# A nanobody against the helical face of a bacterial amidase

One tyrosine stood out at the modelled binding site, projecting from a helix into a cluster of side chains on the nanobody's CDR3 loop. It belonged to the target, an N-acetylmuramoyl-L-alanine amidase domain-containing protein from Lactobacillaceae, of which the sequence below may be a single domain. All structures were computed, and every effect reflects a prediction model's interface score rather than a measurement.

Target sequence: MEYRYGKPEGVVVHETANYNDSISGEINYAMNHYNSAFVHSYVDDSRIINVANTDLKCWGSGGGGNARFVQFEQVEVHSADSFASEVNNAAYYTAYLLNKYGLGVQTEQNGSGTIWSHHNVSQNLVDTDHTDPDGYWTTNANSFFGTGYNMATFTELVEYYYVQF

Starting nanobody (VHH): QVQLVESGGGSVQAGGSLRLSCAASGSLSNFSFLGWYRQAPGKQRELVAAILGEINTFYADFVKGRFTISRDNAKNTVYLQMNSLKPEDTAVYYCKALSKFDFELLEVDKYWGQGTQVTVSS

Modelled complex:
């Protein structure tokens, strides 16, 4: 199934909200339930695994988001090491996707941009109340490092990698 | 094959300072993640500090304000400056690097050094 203009317009960053599952477990579940919901890719601290062709839309964030964006899930990890590694991999993958489709680097603002959280999609494109990955990033960055982490900080890292492609 | 070699460890009294170095056999620009870890006897290896893509730095709460991670791309070396050392900082310190994601193999490569001992006496 094609995107609304034949190619993606940006990337949506999710997290799985499943504390006790691995990347393999999340992928196995998605492969058995793809008619209900799925994203293109899964990210953890060591791997980025594509489970669907990013040239075609997925069912990750409702019709408005699905028609526009490549989407991936961050699997919930449980240590300082794995969290730092996962955030790094997610930013690198986002930069890769933006380069692949000839898109720029722009955090969502007022319904426009190339990097969206699932929270941004819920607020601006569909009538839902998802907030990921905001809480996952904030809680873990604070717990492990005594600091914040958000879409603006994430976008700085994405931009760092993007200019290297 | 990438090699990481730590140096600069040793014995120091509490309150002292040490600077650890991690020399890479190739360019640091080939890595997306560089970090320092430590392992005390009978404990799991734990992250001390990380630098992601030269711009995002993370420090474990137990070392925040006392340790600083940095990199020197010209020397292909990562540093950990350790100040106000405590006996609890006694451990083997390791450096770690992650390659940039390999889109053919669908994974990142992880590289570890052999470690350098830091001993902080009361």

Residues were numbered sequentially along each chain, not by an antibody scheme. The tyrosine was target Y92, and binder K100, F101 and F103 lay against it. CDR1 met target A84, S85, N88 and Y161, while CDR2 extended from target F145 to Y160. Each mutant was built on the best design so far, called the current lead, and compared with it.

## The CDR loops and the target's tyrosines

The first mutant combined F to V at position 33, G to V at position 53, F to I at position 101 and F to N at position 103. Binder F33 had rested on target A84 and S85, and G53 had made a backbone hydrogen bond to target Y161. The two CDR3 phenylalanines had together covered target I48, Y92, Y93 and Y96. The mutant scored below the starting design and could not be placed reliably on the target. Loss of aromatic packing was a plausible cause, although no single substitution could be blamed.

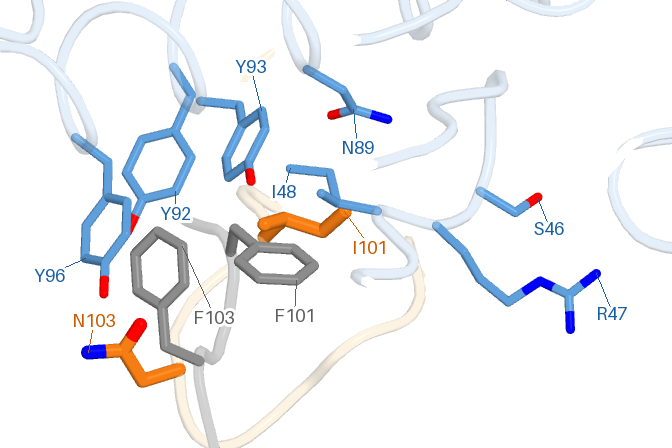
F to I at position 101 and F to N at position 103, with old side chains in gray, new ones in orange, and target residues including I48, Y92, Y93 and Y96 in blue. Each close-up shows one of several predicted models, with close polar atoms joined by dashes; some don't hold up in repeat predictions, and the text doesn't count them.

Substituting E to I at position 54 removed a carboxylate from a residue that had both hydrogen-bonded to and leaned against target Y160. The change was predicted to be neutral and was not kept. Isoleucine still touched Y160, but the hydrogen bond disappeared, as did that between binder G53 and target Y161. Neither bond appeared to be indispensable.

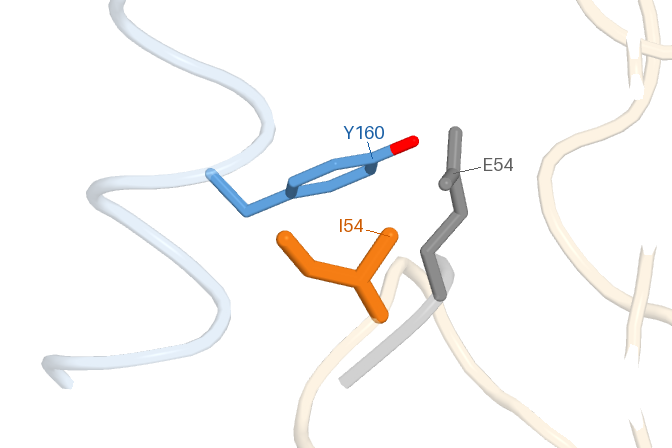
E to I at position 54, beside target Y160.

Next came E to F at position 54, F to L at position 58 and K to G at position 100. Binder E54 had engaged target Y160, F58 had sat among target A84, F145, T147 and Y149, and K100 had lain along target Y92 while hydrogen-bonding to Q164. The calculation strongly disfavored this combination. It gave no dependable binding geometry, so the contacts could not explain the loss.

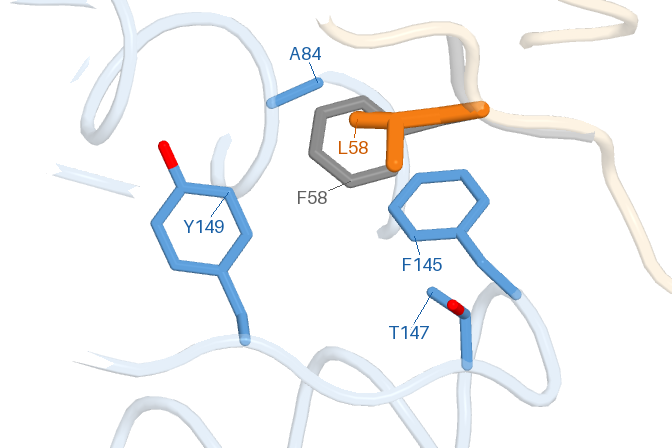
F to L at position 58, with target A84, F145, T147 and Y149.

K to W at position 100 altered only the lysine that had reached target Y92 and Q164. This mutant scored level with the starting design, which remained the current lead. The tryptophan contacted target Y92 and Y161, and binder L52 gained a contact with target V87. The added nonpolar packing may have offset the missing hydrogen bond to Q164.

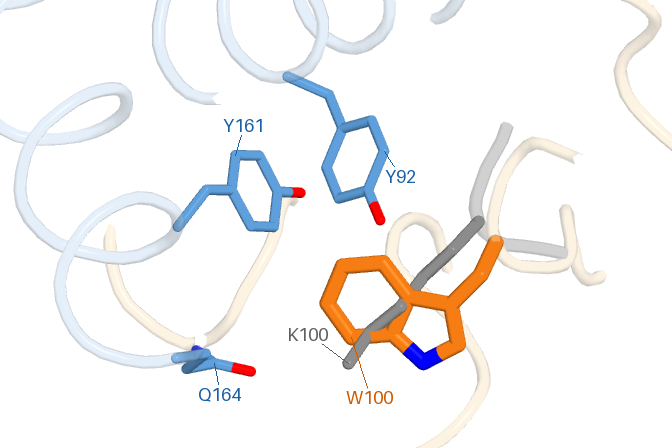
K to W at position 100, with target Y92, Y161 and Q164.

Another mutant joined N to M at position 56, K to L at position 96 and F to K at position 103. Binder N56 had hydrogen-bonded to target Y149 and touched L157, K96 had formed a salt bridge with target D81, and F103 had faced target Y92, Y93 and Y96. The set was predicted to be deleterious, and its docking was uncertain. Removing an ion pair or placing a charge against the tyrosines could each have contributed.

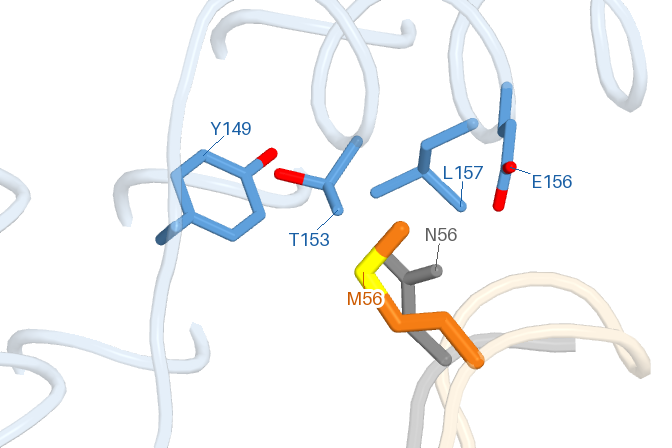
N to M at position 56, with target Y149, T153, E156 and L157.

## CDR1 at target N88 and the neighboring CDR2 contacts

S to T at position 32 added a methyl group to a CDR1 residue that had hydrogen-bonded to target N88 and met Y161 through both packing and a backbone hydrogen bond. The mutant scored far above the starting design and became the current lead. Threonine preserved these interactions and also reached target Y92. Its methyl group probably filled space beside the ring while its hydroxyl continued to serve N88.

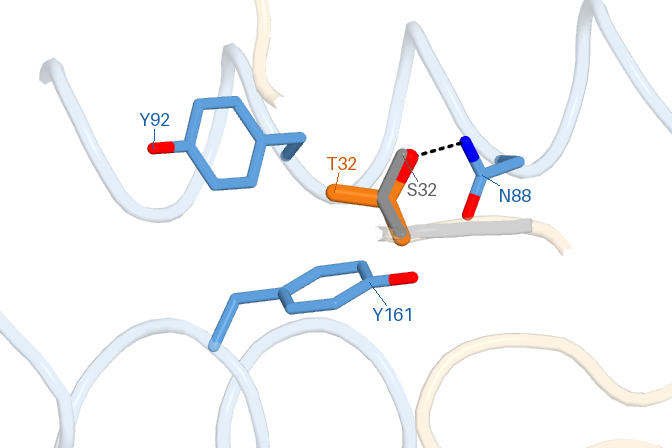
S to T at position 32, with target N88, Y92 and Y161.

On this background, F to M at position 58 replaced the ring lodged among target A84, F145, T147 and Y149. The substitution was disfavored by the calculation. Methionine lost T147 but retained the other contacts, and binder D61 gained a hydrogen bond to the backbone of target G146. A flexible thioether probably filled this largely nonpolar recess less well than a rigid ring.

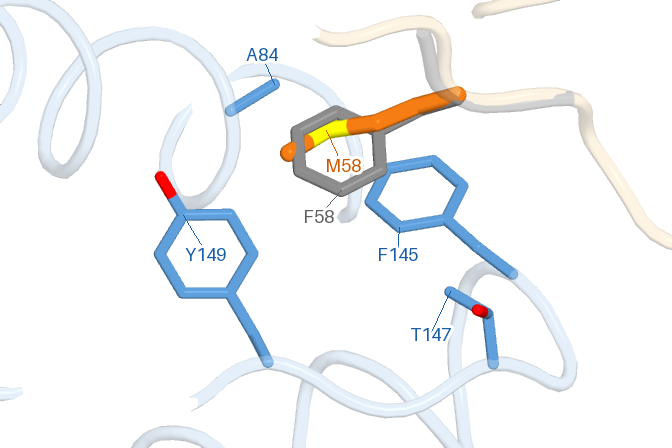
F to M at position 58, among target A84, F145, T147 and Y149.

The following mutant carried F to D at position 33, G to W at position 53, K to A at position 96 and V to Y at position 108. In the current lead, F33 touched target A84, S85 and N88, and K96 paired with target D81. Binder G53 and V108 made backbone hydrogen bonds to target Y161 and S46, respectively. The mutant scored far below the current lead and yielded no trustworthy complex. A buried carboxylate, crowding at the former glycine and the missing salt bridge were all possible causes.

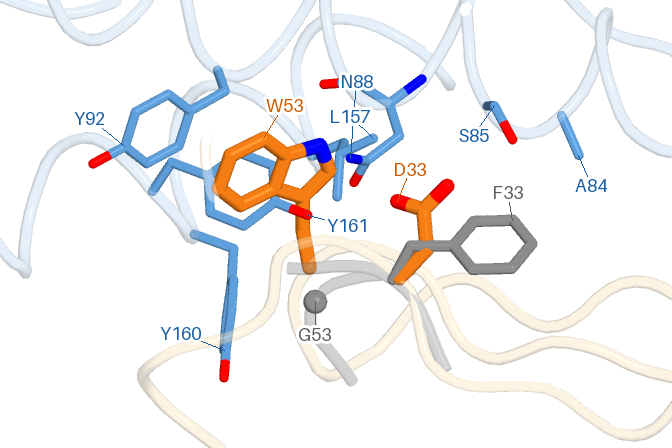
G to W at position 53 and F to D at position 33, laid onto the earlier design's pose, with target residues including A84, S85, N88, Y160 and Y161.

## The CDR2 and CDR3 flanks

E to Y at position 54 and I to M at position 55 were then combined with F to V at position 101 and V to Y at position 108. The original CDR2 pair had together covered target E156, L157 and Y160. In CDR3, F101 had touched target I48 and Y92, and V108 had adjoined target S46. The combination was predicted to be strongly deleterious. Its orientation on the target was unresolved, and the effects on the two flanks could not be separated.

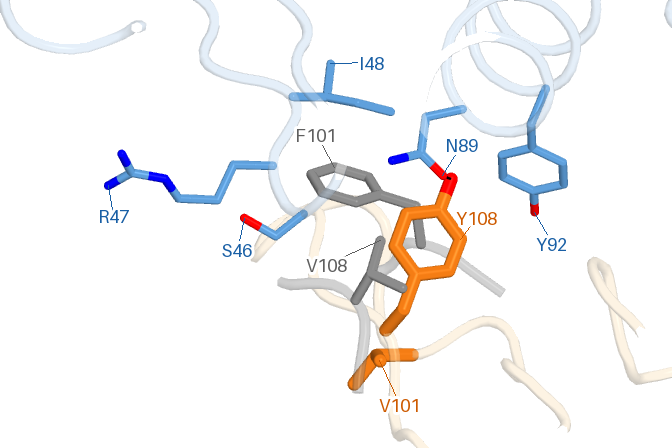
V to Y at position 108 and F to V at position 101, with target S46, R47, I48, N89 and Y92.

A related mutant had E to F at position 54, F to H at position 58 and F to M at position 101. The old side chains had met target Y160, the recess at F145, and I48 with Y92, respectively. It scored far below the current lead, with no reliable placement. Histidine may have been too polar for the recess, but that substitution was not tested alone.

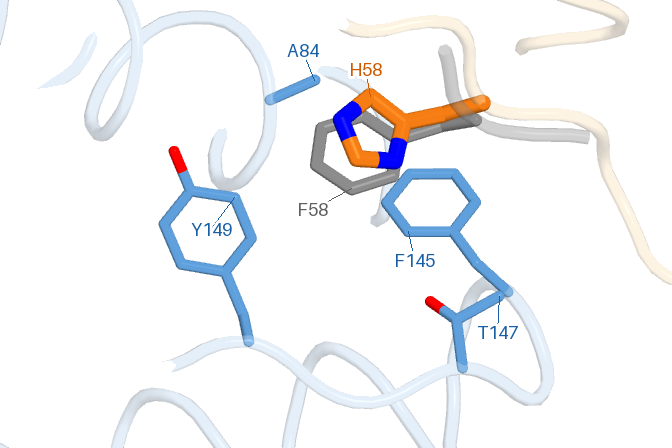
F to H at position 58, with target A84, F145, T147 and Y149.

E to D at position 54 was accompanied by L to Y at position 106 and D to E at position 109. Binder E54 had hydrogen-bonded to target Y160, L106 had only grazed target R47 and I48, and D109 had lacked a persistent partner. The calculation favored this mutant, which became the current lead. Binder Y106 made a main-chain hydrogen bond with target I48, D54 touched target Y160 without the hydrogen bond, and E109 remained unengaged. Elsewhere, binder L52 reached target V87, while K110 lost its salt bridge to target D45. Closer pairing of CDR3 with the target strand at I48 may have helped, although the gain belonged to the whole set.

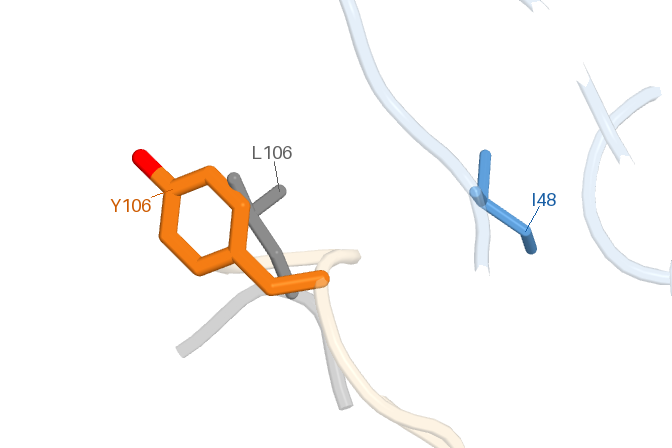
L to Y at position 106, beside target I48.

The next set comprised N to S at position 30, N to L at position 56, L to T at position 98 and V to T at position 108. Binder N30 had made no lasting contact, whereas N56 had hydrogen-bonded to target Y149 and lain against both it and L157. Binder L98 had touched target S85, and V108 had paired with the backbone of target S46. Predicted to be beneficial, the set was carried forward as the current lead.

The new L56 rested on target Y149 and T153, while binder S30 and T98 had no stable partners and T108 only brushed target S46. Binder G53 gained a backbone hydrogen bond to target Y160, F58 took over from L52 at target V87, and Y106 exchanged its hydrogen bond to target I48 for packing. Binder K100 lost its bond to target Q164. CDR2 may have settled more snugly, but no substitution was isolated as the cause.

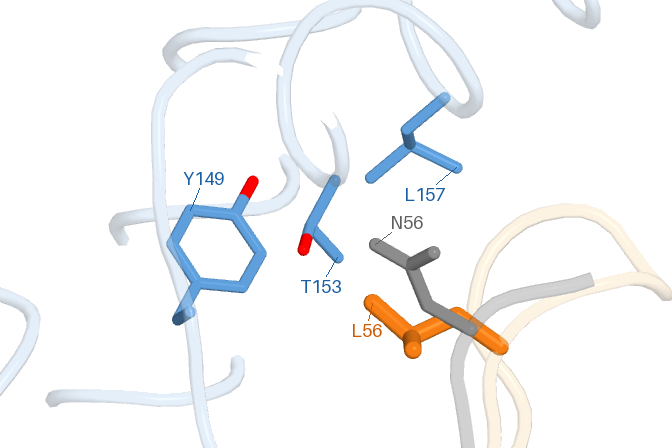
N to L at position 56, with target Y149, T153 and L157.

## The helix bearing target N88 and Y92

T to V at position 32 exchanged a hydroxyl for a methyl group in the residue that had hydrogen-bonded to target N88 and nestled against Y92 and Y161. This mutant scored below the current lead. Valine kept both ring contacts, but its hydrogen bonds to N88 and Y161 were backbone ones. Binder K110 gained a hydrogen bond to target S46, and Y106 lost its packing against target I48. Because valine and threonine are nearly the same shape, the result suggested that the hydroxyl itself mattered.

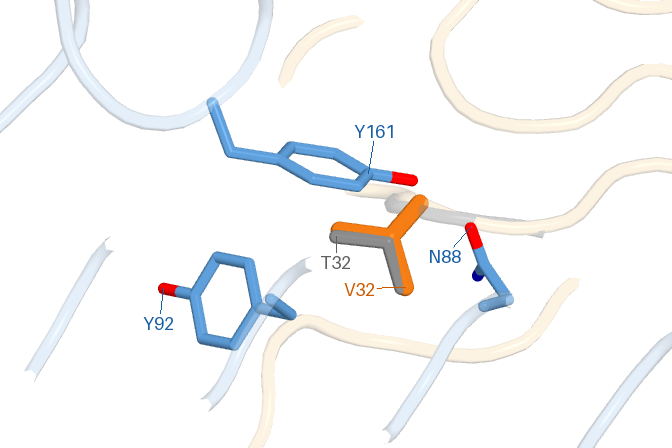
T to V at position 32, with target N88, Y92 and Y161.

T to W at position 32 was tested with F to W at position 103 and T to N at position 108. Binder T32 had bridged target N88, Y92 and Y161, F103 had covered target I48, Y92, Y93 and Y96, and T108 had skimmed target S46. The mutant was strongly disfavored by the calculation. W32 touched target N89, Y92 and Y161 but lacked the bond to N88, W103 kept the phenylalanine's partners, and N108 hydrogen-bonded to target N89. Although binder L52 gained target A84, K100 withdrew from target Y92, and Y106 from target I48 and N50. The extra bulk around Y92 may have displaced parts of CDR3.

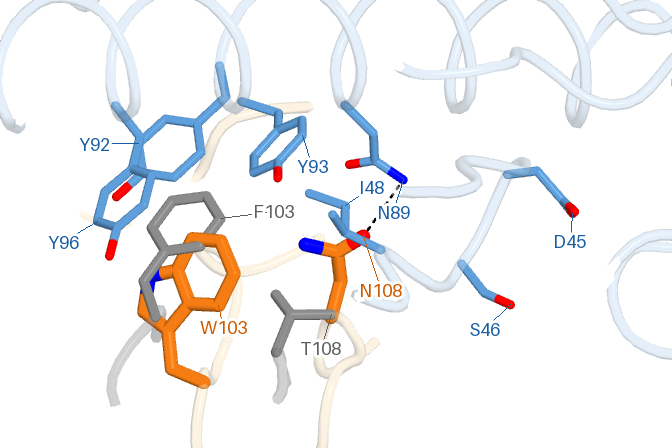
F to W at position 103 and T to N at position 108, with target residues including S46, I48, N89, Y92, Y93 and Y96.

## CDR2 from the F145 recess to target Y161

F to I at position 58 put a branched aliphatic group in place of the ring that now contacted target A84, V87, F145, T147 and Y149. The substitution was predicted to be deleterious. Isoleucine reached only A84 and F145, and binder T32 lost its hydrogen bond to target N88. A poor fit in the recess may therefore have disturbed CDR1 as well.

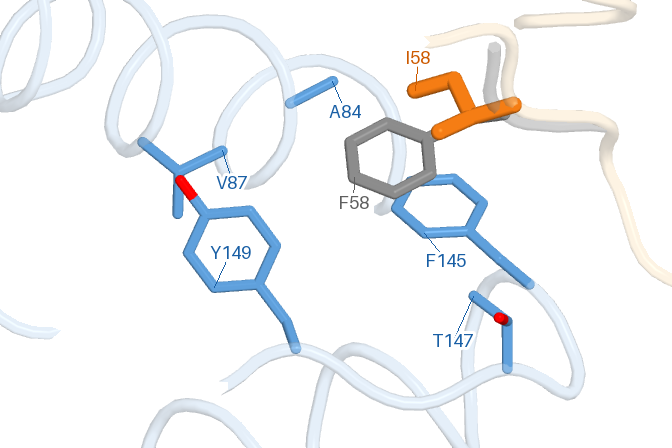
F to I at position 58, with target A84, V87, F145, T147 and Y149.

A further mutant brought together F to Y at position 33, D to E at position 54 and F to L at position 58. Binder F33 had lain on target A84 and S85, D54 on target Y160, and F58 in the recess. It scored about the same as the current lead and was not adopted. Y33 kept the same partners, and E54 restored a hydrogen bond to target Y160 as binder G53 lost its own to that residue. Like isoleucine, L58 touched only target A84 and F145, so reduced contact did not by itself dictate the outcome. Leucine's shape may have been better tolerated, or the other substitutions may have compensated.

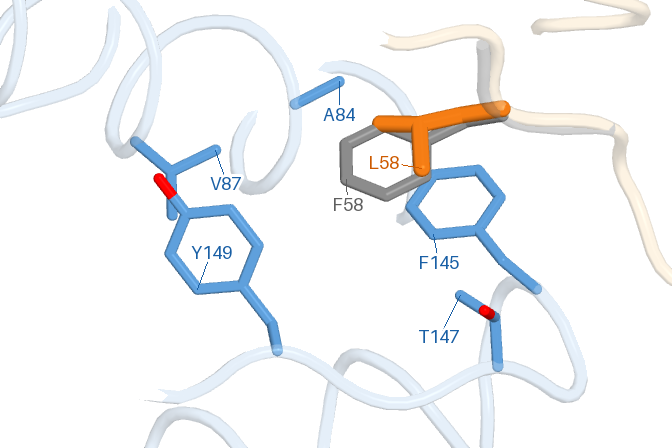
F to L at position 58, among target A84, V87, F145, T147 and Y149.

G to F at position 53 introduced a side chain where glycine had made backbone hydrogen bonds to target Y160 and Y161. The mutant scored far below the current lead, and no convincing complex emerged. The close approach to these tyrosines probably left little room, or required a backbone conformation suited to glycine. Either reading agreed with the earlier mutants that included valine or tryptophan here.

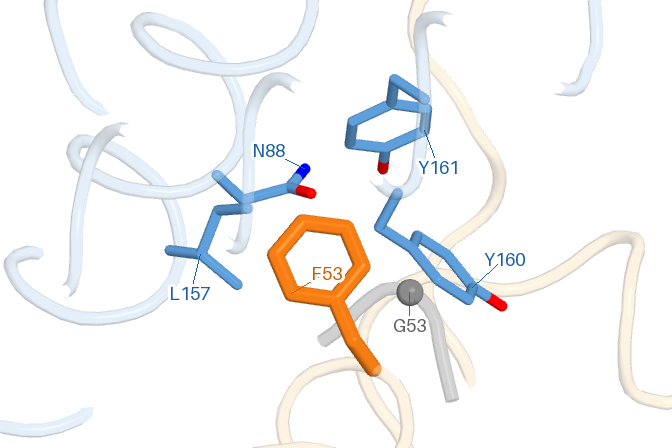
G to F at position 53, with target N88, L157, Y160 and Y161.

## CDR3 at the target strand

Y to N at position 106 removed the ring that had lain across target I48 and N50. The predicted effect was neutral, and the current lead was retained. Asparagine made only glancing contact with I48, suggesting that the tyrosine's packing contributed little on this background.

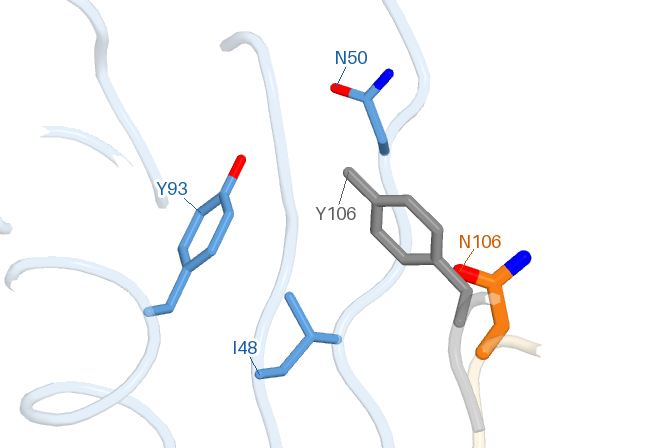
Y to N at position 106, with target I48, N50 and Y93.

## The interface as a whole

The best design carried S30, T32, D54, L56, T98, Y106, T108 and E109 in place of the original residues. It scored far above the starting nanobody, and its interface was predicted with confidence.

Final sequence: QVQLVESGGGSVQAGGSLRLSCAASGSLSSFTFLGWYRQAPGKQRELVAAILGDILTFYADFVKGRFTISRDNAKNTVYLQMNSLKPEDTAVYYCKATSKFDFELYETEKYWGQGTQVTVSS

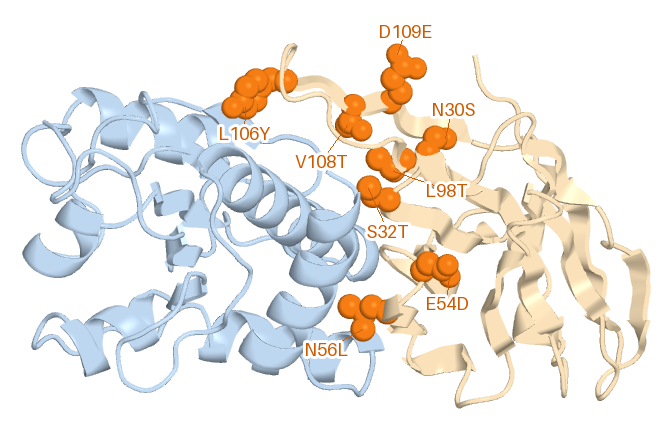
The final complex, with the target in pale blue, the binder in pale orange, and side chains that differ from the start as orange spheres.

The predictions most clearly favored threonine at binder position 32, which offered a hydroxyl to target N88 and a compact nonpolar surface to Y92 and Y161. They also favored glycine at position 53, against target Y160 and Y161, and phenylalanine at position 58, in the recess at target F145 and Y149. Every lead retained F33 on target A84 and S85, I55 on target L157, F101 and F103 around target Y92, and K96 opposite target D81. These binder positions were changed only in combinations, however, so their individual importance remained uncertain. Positions 54, 100 and 106 each accepted quite different chemistry with little predicted effect.

The calculation thus preferred a binder with aromatic and aliphatic side chains over the target's nonpolar patches and small residues where the backbones drew close. It disfavored bulk at position 53, loss of the hydroxyl at position 32, and methionine or isoleucine at position 58, along with every tested combination that replaced binder K96, F101 or F103.